User: The target is the PTS galactitol transporter subunit IIB from Spirochaetota.

Target sequence: MSLIPRDYESVICHITSTSKVDAINEVIDQCSVFKTLPDVQRFKRAVIHREEIETTGIGHGIAIAHGKVRNLSQIHVGLGLSECGVDYDAKDGKPVHFLFVIASSPTRQFEYIRTLSALLRTVRNPEVRDELLSLDGTYVCPPPLSSQGNSLMRMLATQHFSWLWWPETT

Starting minibinder: GSTIKKLKKRFPKEINEEFLKEIEEFLKEIEEESKNWSPEKQKEVKRILKEIDETTDYDELTDLLADLLIIRVQSFQ

The predicted pose of the binder on its target:
């Protein structure tokens, strides 16, 4: 049963898998944004192959699994939320709770870098991470989030990601 | 400065003026923020910046930019 607000069901899911490969596949299967990919199985293999080179678990419970899709006209991002944590072999040795999966075009890697910057700028904040885990569906309408939490949710819902600025005004 | 402008000449199909300005701003932010990071992270940033300045491989450039973003997150307290 999905406990994610209806507007976000295509891009956010709760996952129960505890292994890296199963969790990646679960996010790709559960986030319907990936159903528009021309070959979902090839995308899964691309993400897992990239993961085998070097873990994308960067610490703080965050992973950025990604794969290239030829002729992709628009970047696709899904987020898996894991209460129990995924055994991801992350660089800090801790479980992953926030598994982002990104499909990007090999010829437009600028979009991937812009997306990565936008996601990391918000999710690095522990308050935002706590807010994401609170999306368990205990409300008919989601509770208000912090400014950065709402920014992240808006980026995910629209699949539109701002460039590299991290807003300290100076 | 002049090194960043050379990126557009090295990668004219991949880097337009807008992307060049975004890279320049990002690298300025990293140089400033990294002054407060550990000596090990500062050394890694300097090495990556040098590699960005020298690379002729667009995939390597994007990997180096991603590496800087990851170090930034790992260094945030």
């Amino acid at each position: 049963m999905s406990l994610i607000p209806r507007d976000y069901e295509s891009v956010i899911c709760h996952i129960t898998s505890t292994s890296k490969v199963d969790a990646i596949n679960e996010v790709i299967d559960q986030c319907s944004v990936f159903k528009t990919l021309p070959d979902v199985q090839r995308f899964k293999r691309a993400v897992i192959h990239r993961e085998e080179i070097e873990t994308t678990g960067i610490g703080h419970g965050i992973a950025i699994a990604h794969g290239k899709v030829r002729n992709l006209s628009q970047i696709h991002v899904g987020l898996g939320l894991s209460e129990c944590g995924v055994d991801y072999d992350a660089k800090d040795g801790k479980p992953v709770h926030f598994l982002f999966v990104i499909a990007s075009s090999p010829t437009r890697q600028f979009e991937y870098i812009r997306t990565l910057s936008a996601l990391l700028r918000t999710v690095r904040n522990p308050e935002v991470r706590d807010e994401l885990l609170s999306l368990d569906g205990t409300y008919v309408c989601p509770p208000p989030l912090s400014s950065q939490g709402n920014s992240l949710m808006r980026m995910l819902a629209t699949q539109h990601f701002s460039w590299l600025w991290w807003p300290e005004t100076t | 400065g002049s090194t960043i402008k050379k990126l557009k000449k090295r990668f004219p199909k991949e880097i337009n003026e807008e992307f060049l300005k975004e890279i320049e701003e990002f690298l300025k932010e990293i140089e400033e923020e990294s002054k407060n990071w550990s000596p090990e992270k500062q050394k890694e940033v300097k090495r990556i910046l040098k590699e960005i300045d020298e690379t002729t491989d667009y995939d390597e450039l994007t990997d180096l930019l991603a590496d800087l973003l990851i170090i930034r997150v790992q260094s945030f307290q």

All structures and effects on binding here are computed predictions, not measurements. What happens with the binder swaps Arg72Glu, Val73Glu and Gln74Glu?

Reply: This variant is predicted to bind more weakly, so the start remains the parent sequence. The glutamates form salt bridges with target Lys91, Arg121 and Arg124, but the binder shifts. It loses Val73's contact with target Ile58 and Leu120, and Gln74's hydrogen bond to the Ile58 backbone. The new charge pairs apparently cannot compensate.

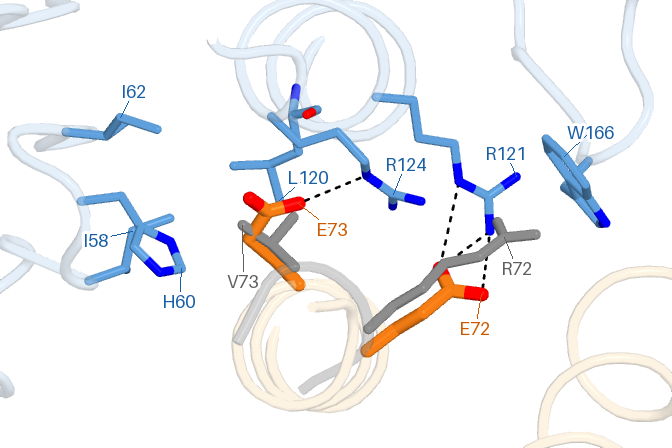
Val73Glu and Arg72Glu near target Ile58, Arg121 and Arg124, with old side chains gray, new ones orange and target residues blue. Only one of the repeated predictions is pictured each time, with dashes for its possible hydrogen bonds; the text follows the consensus of the predictions, so the two can differ.

User: What about Glu22Arg, in helix 2?

Reply: The modelled interface deteriorates sharply, and the swap is dropped. Glu22 pairs with target Arg114 and rests against Trp163. An arginine would probably repel Arg114, although the variant cannot be placed reliably enough to read its contacts.

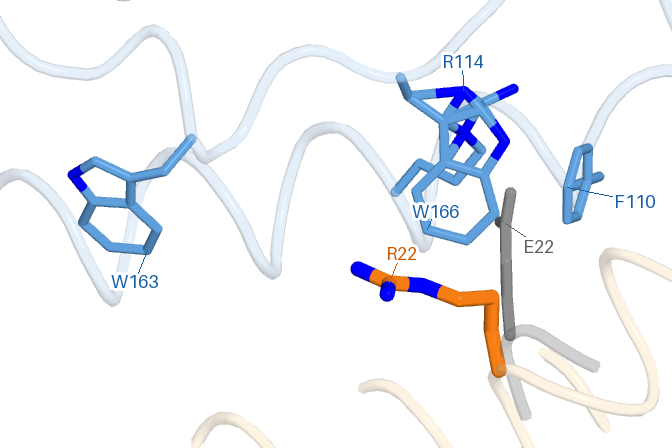
Glu22Arg near target Arg114 and Trp163.

User: And Asp59Asn with Val73Leu, in helix 4?

Reply: The pair comes out behind in the prediction and is not kept. Position 59 only grazes the target either way. Leu73 retains target Ile58 and Leu120 and adds Arg124, but binder Gln74 loses its hydrogen bond to Ile58, which may contribute.

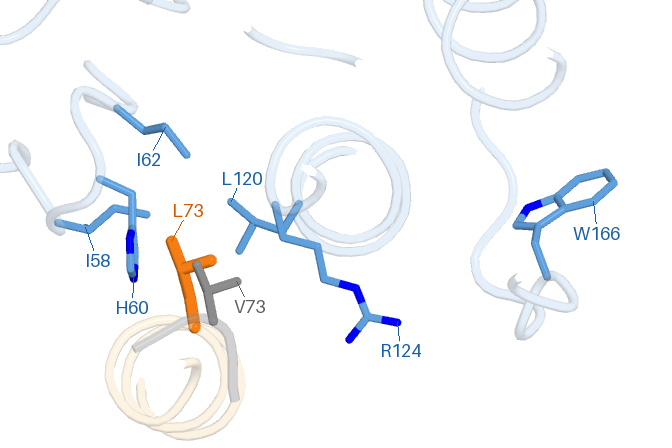
Val73Leu near target Ile58, Leu120 and Arg124.

User: What does Val73Phe do?

Reply: It is expected to enhance affinity, and it enters the parent sequence. Valine reaches target Ile58 and Leu120, while phenylalanine also meets His60, Ile62, Val123 and Arg124. The broad ring seems to fill this largely hydrophobic patch more completely.

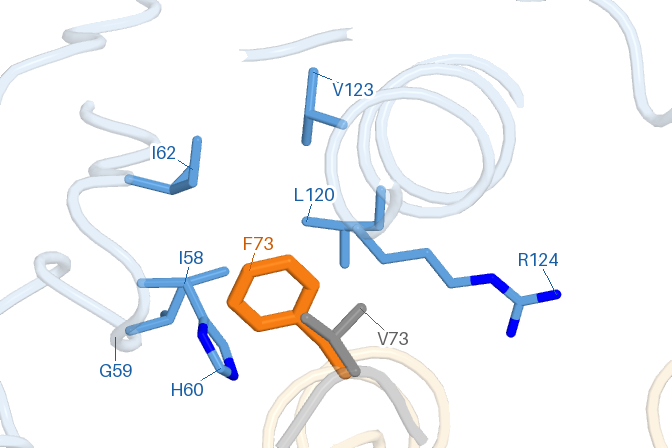
Val73Phe among target Ile58, His60, Ile62, Leu120 and Val123.

User: How do the loop swaps Glu14Met and Asn16Pro fare?

Reply: The design is predicted to bind more tightly, and both are carried forward. Position 14 has no lasting target contact before or after, whereas Pro16 gains one with target Phe110. Proline can sit well against an aromatic ring and may stiffen the loop, but this step does not separate the swaps.

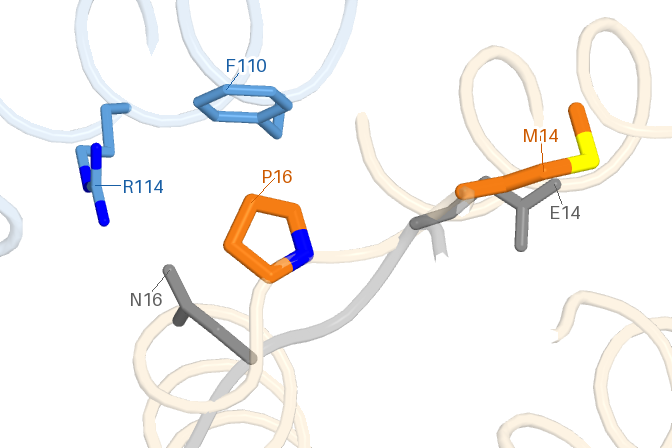
Asn16Pro and Glu14Met, with target Phe110 and Arg114.

User: What follows from Asp59Ile, Phe73Val and Phe76Gln?

Reply: They are expected to reduce affinity greatly, so the parent sequence stands. Ile59 gives up the salt bridge Asp59 now makes with target Lys68, and Val73 loses target His60, Ile62 and Val123. Binder Pro16 also leaves target Phe110. Gln76 adds hydrogen bonding to target Arg124, apparently too little to offset these losses.

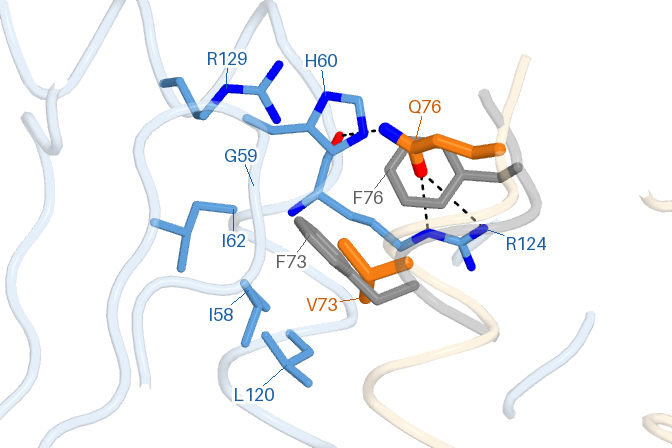
Phe73Val and Phe76Gln near target Ile58, Leu120 and Arg124.

User: And Arg10Lys, in helix 1?

Reply: Predicted binding is essentially unchanged, and Arg10 stays. Both side chains are positive, and neither settles against the target.

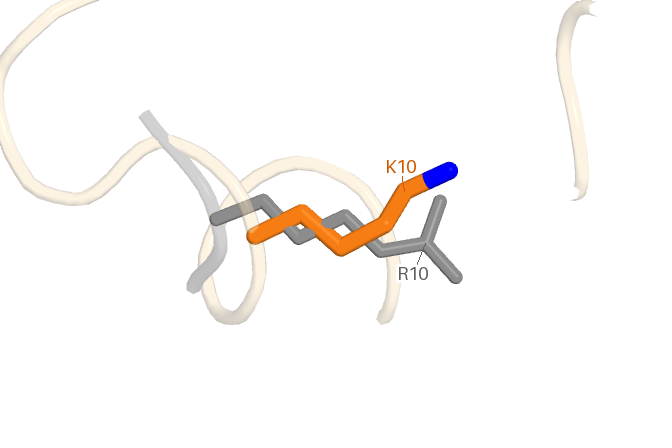
Arg10Lys, with no target residue close enough to draw.

User: What about Ile48Val, Leu69Glu and Phe73Glu?

Reply: That set falls far behind in the prediction and is discarded. Position 48, in helix 3, stays off the interface. Glu69 keeps target Ser117 but loses Leu116, while Glu73 pairs with target Arg124 but abandons much of the ring's patch. The binder shifts, and its Phe19 leaves target Ile113 and Trp163. Pressing charges against nonpolar surface probably strips them of water with little in return.

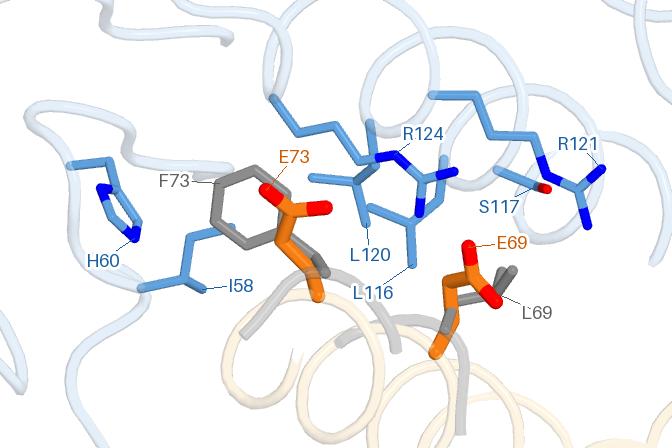
Phe73Glu and Leu69Glu near target Leu116, Leu120 and Arg124.

User: How does Phe73Leu compare?

Reply: It is predicted to bind much more weakly, so Phe73 remains. Leucine still meets target Ile58, Ile62 and Arg124, but misses His60, Leu120 and Val123. This lone swap suggests that being hydrophobic is not enough here, and that the ring's size and shape matter.

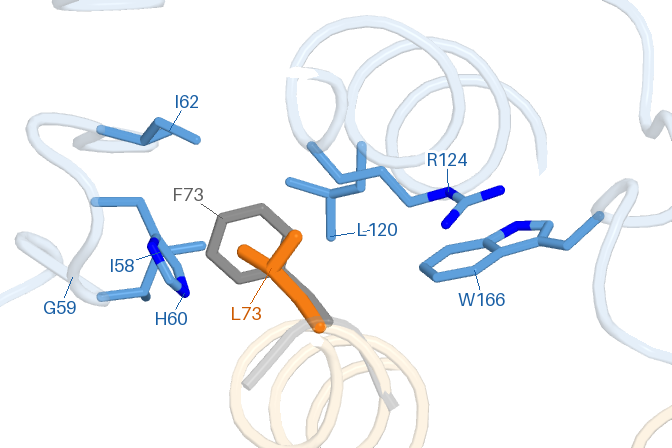
Phe73Leu near target Ile58, His60, Ile62 and Leu120.

User: What do Tyr58Trp and Leu69Lys do?

Reply: The modelled interface deteriorates markedly, and neither is kept. Trp58 adds a hydrogen bond to target Gln109 and contact with Phe110. Lys69 hydrogen-bonds to target Ser117 and trades Leu116 for Ile113, while binder Phe19 and Glu22 lose target Trp163. Taken with the earlier glutamate, this suggests that neither charge suits position 69, though both come with other swaps.

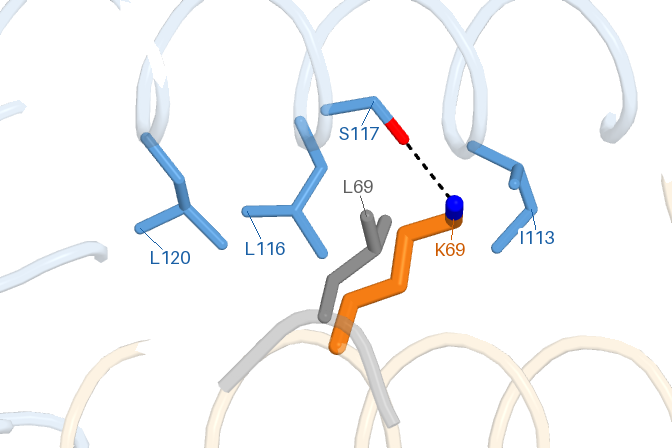
Leu69Lys near target Ile113, Leu116 and Ser117.

User: And Glu33Thr with Thr62Leu?

Reply: Together they are expected to reduce affinity and are set aside. Thr33 newly reaches target Glu168, and Leu62 exchanges target Ile113 for Phe110. Binder Phe19 and Glu22 move from target Trp163 to Leu164, and binder Tyr58 loses target Gln109. The rearranged contacts seem a poorer fit.

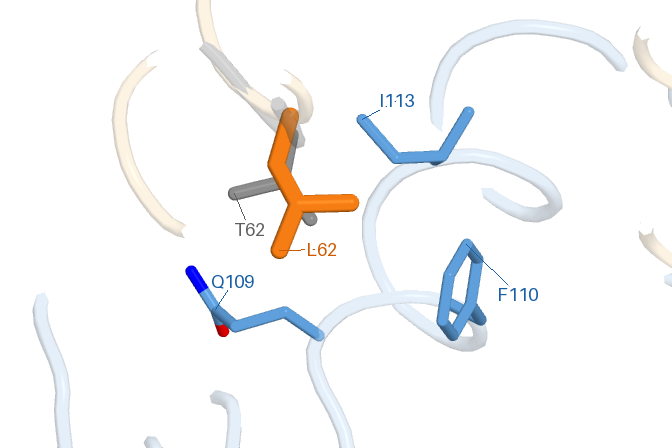
Thr62Leu near target Gln109, Phe110 and Ile113.

User: What happens with Tyr58Gln and Phe76Tyr?

Reply: They come out about level in the prediction, leaving the parent sequence as it is. Tyr76 lies against target Arg124 as phenylalanine does. Gln58 only brushes target Gln109, but binder Asp59 and Thr62 gain hydrogen bonds to that residue, perhaps making up for the lost tyrosine contact.

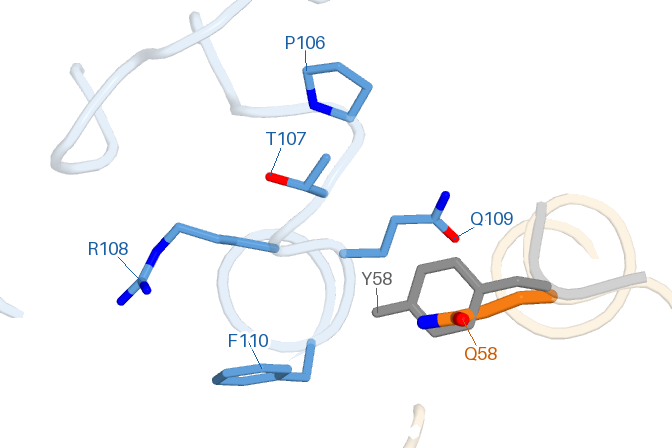
Tyr58Gln near target Gln109 and Phe110.

User: And Phe76Thr?

Reply: Expected affinity hardly moves, and Phe76 stays. Threonine keeps only a trace of the ring's contact with target Arg124, so that contact, near the binder's end, seems to contribute little.

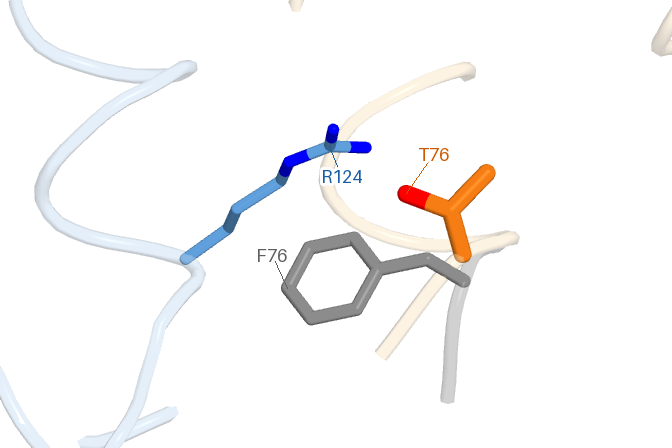
Phe76Thr beside target Arg124.

User: How about Met14Glu, Glu31Arg and Arg72Gln?

Reply: This variant comes out ahead in the prediction and becomes the parent sequence. Positions 14 and 31 make no persistent target contact. Gln72 gives up target Trp166 and sits lightly by Arg121 and Arg124. Binder Glu29 now pairs with target Arg121, Tyr58 hydrogen-bonds to the backbone of target Phe110, and Phe73 reaches target Gly59, although Asp59 loses its salt bridge. Removing a positive charge beside the target's arginines plausibly helps, but that swap is not isolated.

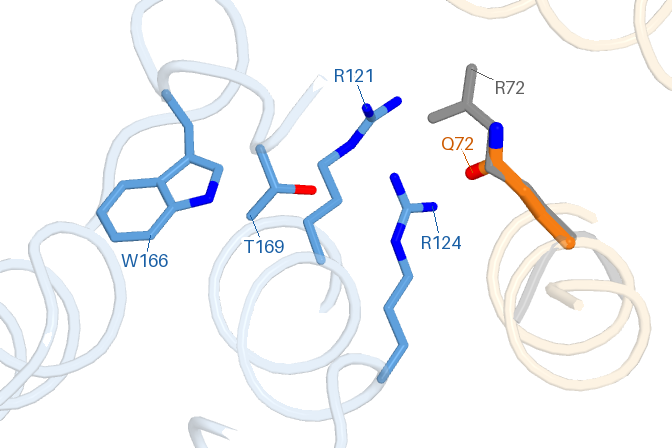
Arg72Gln near target Arg121, Arg124 and Trp166.

User: What do Glu25Gln, Leu69Met and Gln72Arg give?

Reply: Weaker binding is predicted, so none is retained. Position 25 stays clear of the target, and Met69 keeps leucine's contacts while adding target Ile113. Arg72 regains target Trp166 and binder Asp59 recovers its salt bridge, but Glu29 loses target Arg121, Leu65 loses target Ile113 and Phe73 loses target Gly59. This fits a cost for arginine at 72 without proving it.

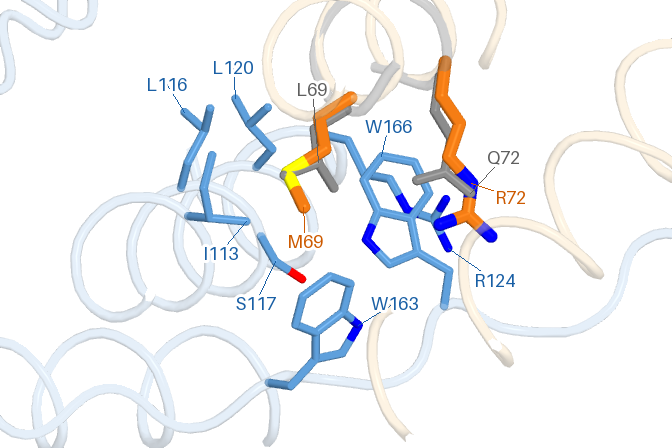
Leu69Met and Gln72Arg near target Ile113, Arg124 and Trp166.

User: And Phe19Leu, in helix 2?

Reply: The modelled interface deteriorates, and Phe19 is kept. Its ring spans target Phe110, Ile113 and Trp163, whereas leucine reaches only Phe110. Binder Tyr58's hydrogen bond and Leu65's contact with Ile113 also disappear, so the ring may help seat its neighbours.

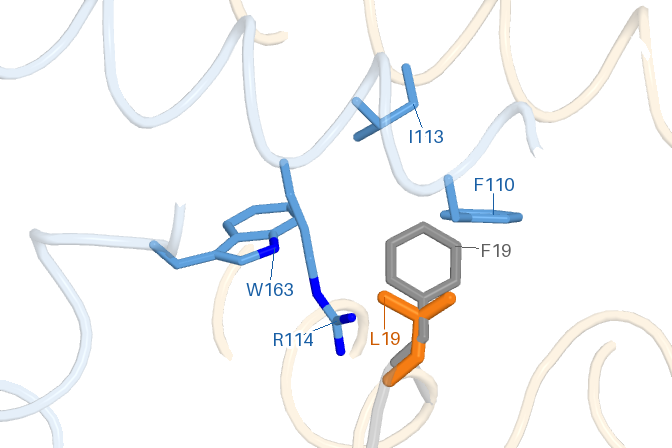
Phe19Leu among target Phe110, Ile113 and Trp163.

User: What does Ala66Met do, in helix 4?

Reply: It comes out behind in the prediction, so alanine stays. Ala66 just skims target Ile113 and Leu116, while methionine presses against both and reaches Tyr112. However, binder Tyr58 loses its hydrogen bond to target Phe110. The extra bulk may disturb how the helix sits.

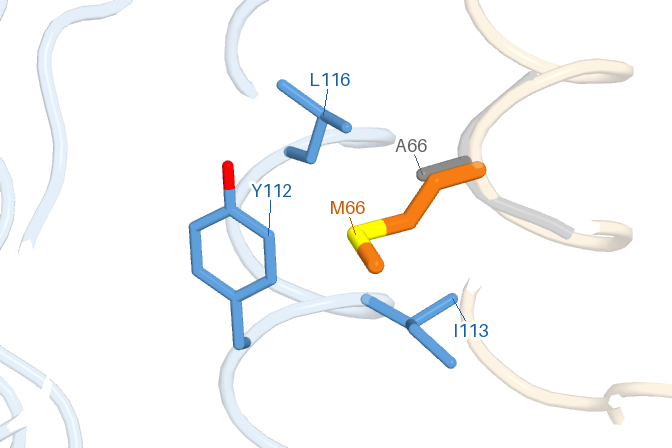
Ala66Met near target Tyr112, Ile113 and Leu116.

User: What about Glu22Trp, Phe26Gln and Leu69Trp?

Reply: Predicted binding stays about the same, and the parent sequence holds. Trp22 replaces the salt bridge to target Arg114 with packing along Ile113, Arg114 and Ser117. Gln26 hydrogen-bonds to target Arg121, and Trp69 to the backbone of target Ile113 while keeping Leu116 and Ser117. These positions and binder Phe19 all lose target Trp163, so gains and losses may cancel.

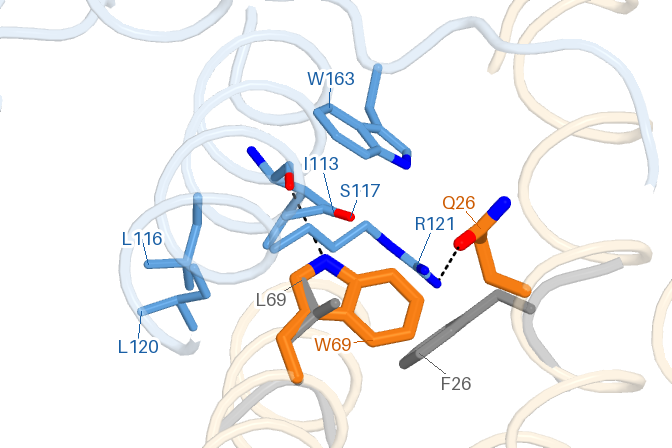
Leu69Trp and Phe26Gln near target Ile113, Arg121 and Trp163.

User: Which design is best overall, and what does this target want?

Reply: The best carries Asn16Pro, Glu31Arg, Arg72Gln and Val73Phe, with position 14 back at glutamate. It is predicted to bind far more tightly than the start, through a confidently modelled interface.

Final sequence: GSTIKKLKKRFPKEIPEEFLKEIEEFLKEIREESKNWSPEKQKEVKRILKEIDETTDYDELTDLLADLLIIQFQSFQ

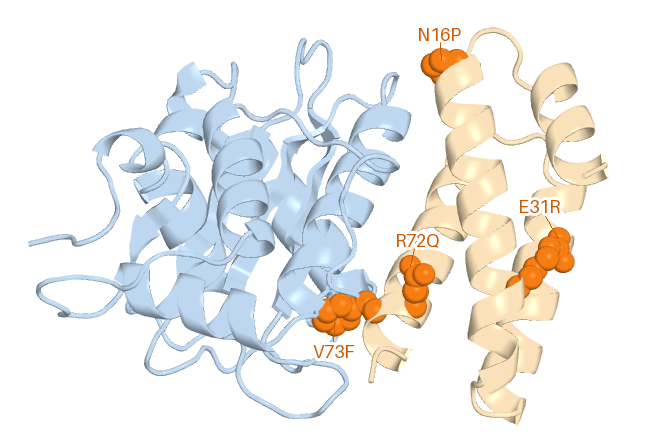
The final complex, with the target pale blue, the binder pale orange and side chains that differ from the start as orange spheres.

The predictions most clearly favor phenylalanine at binder position 73, covering the target patch around Ile58, Ile62 and Leu120, and at 19, against target Phe110, Ile113 and Trp163. Leucine falls short at both. They also favor Glu22 opposite target Arg114 and a small side chain at 66. Combined swaps point, less certainly, to proline at 16, an uncharged hydrophobic residue at 69 and neutral glutamine at 72. Binder Glu29's salt bridge and the hydrogen bonds from Tyr58 and Gln74 to the target backbone appear worth preserving, while positions 10 and 76 tolerate change.

The predictions disfavor arginine at 22 and methionine at 66, and probably any charge at 69 or 73. On this surface, they favor keeping hydrophobic anchors that fit over trading them for extra salt bridges.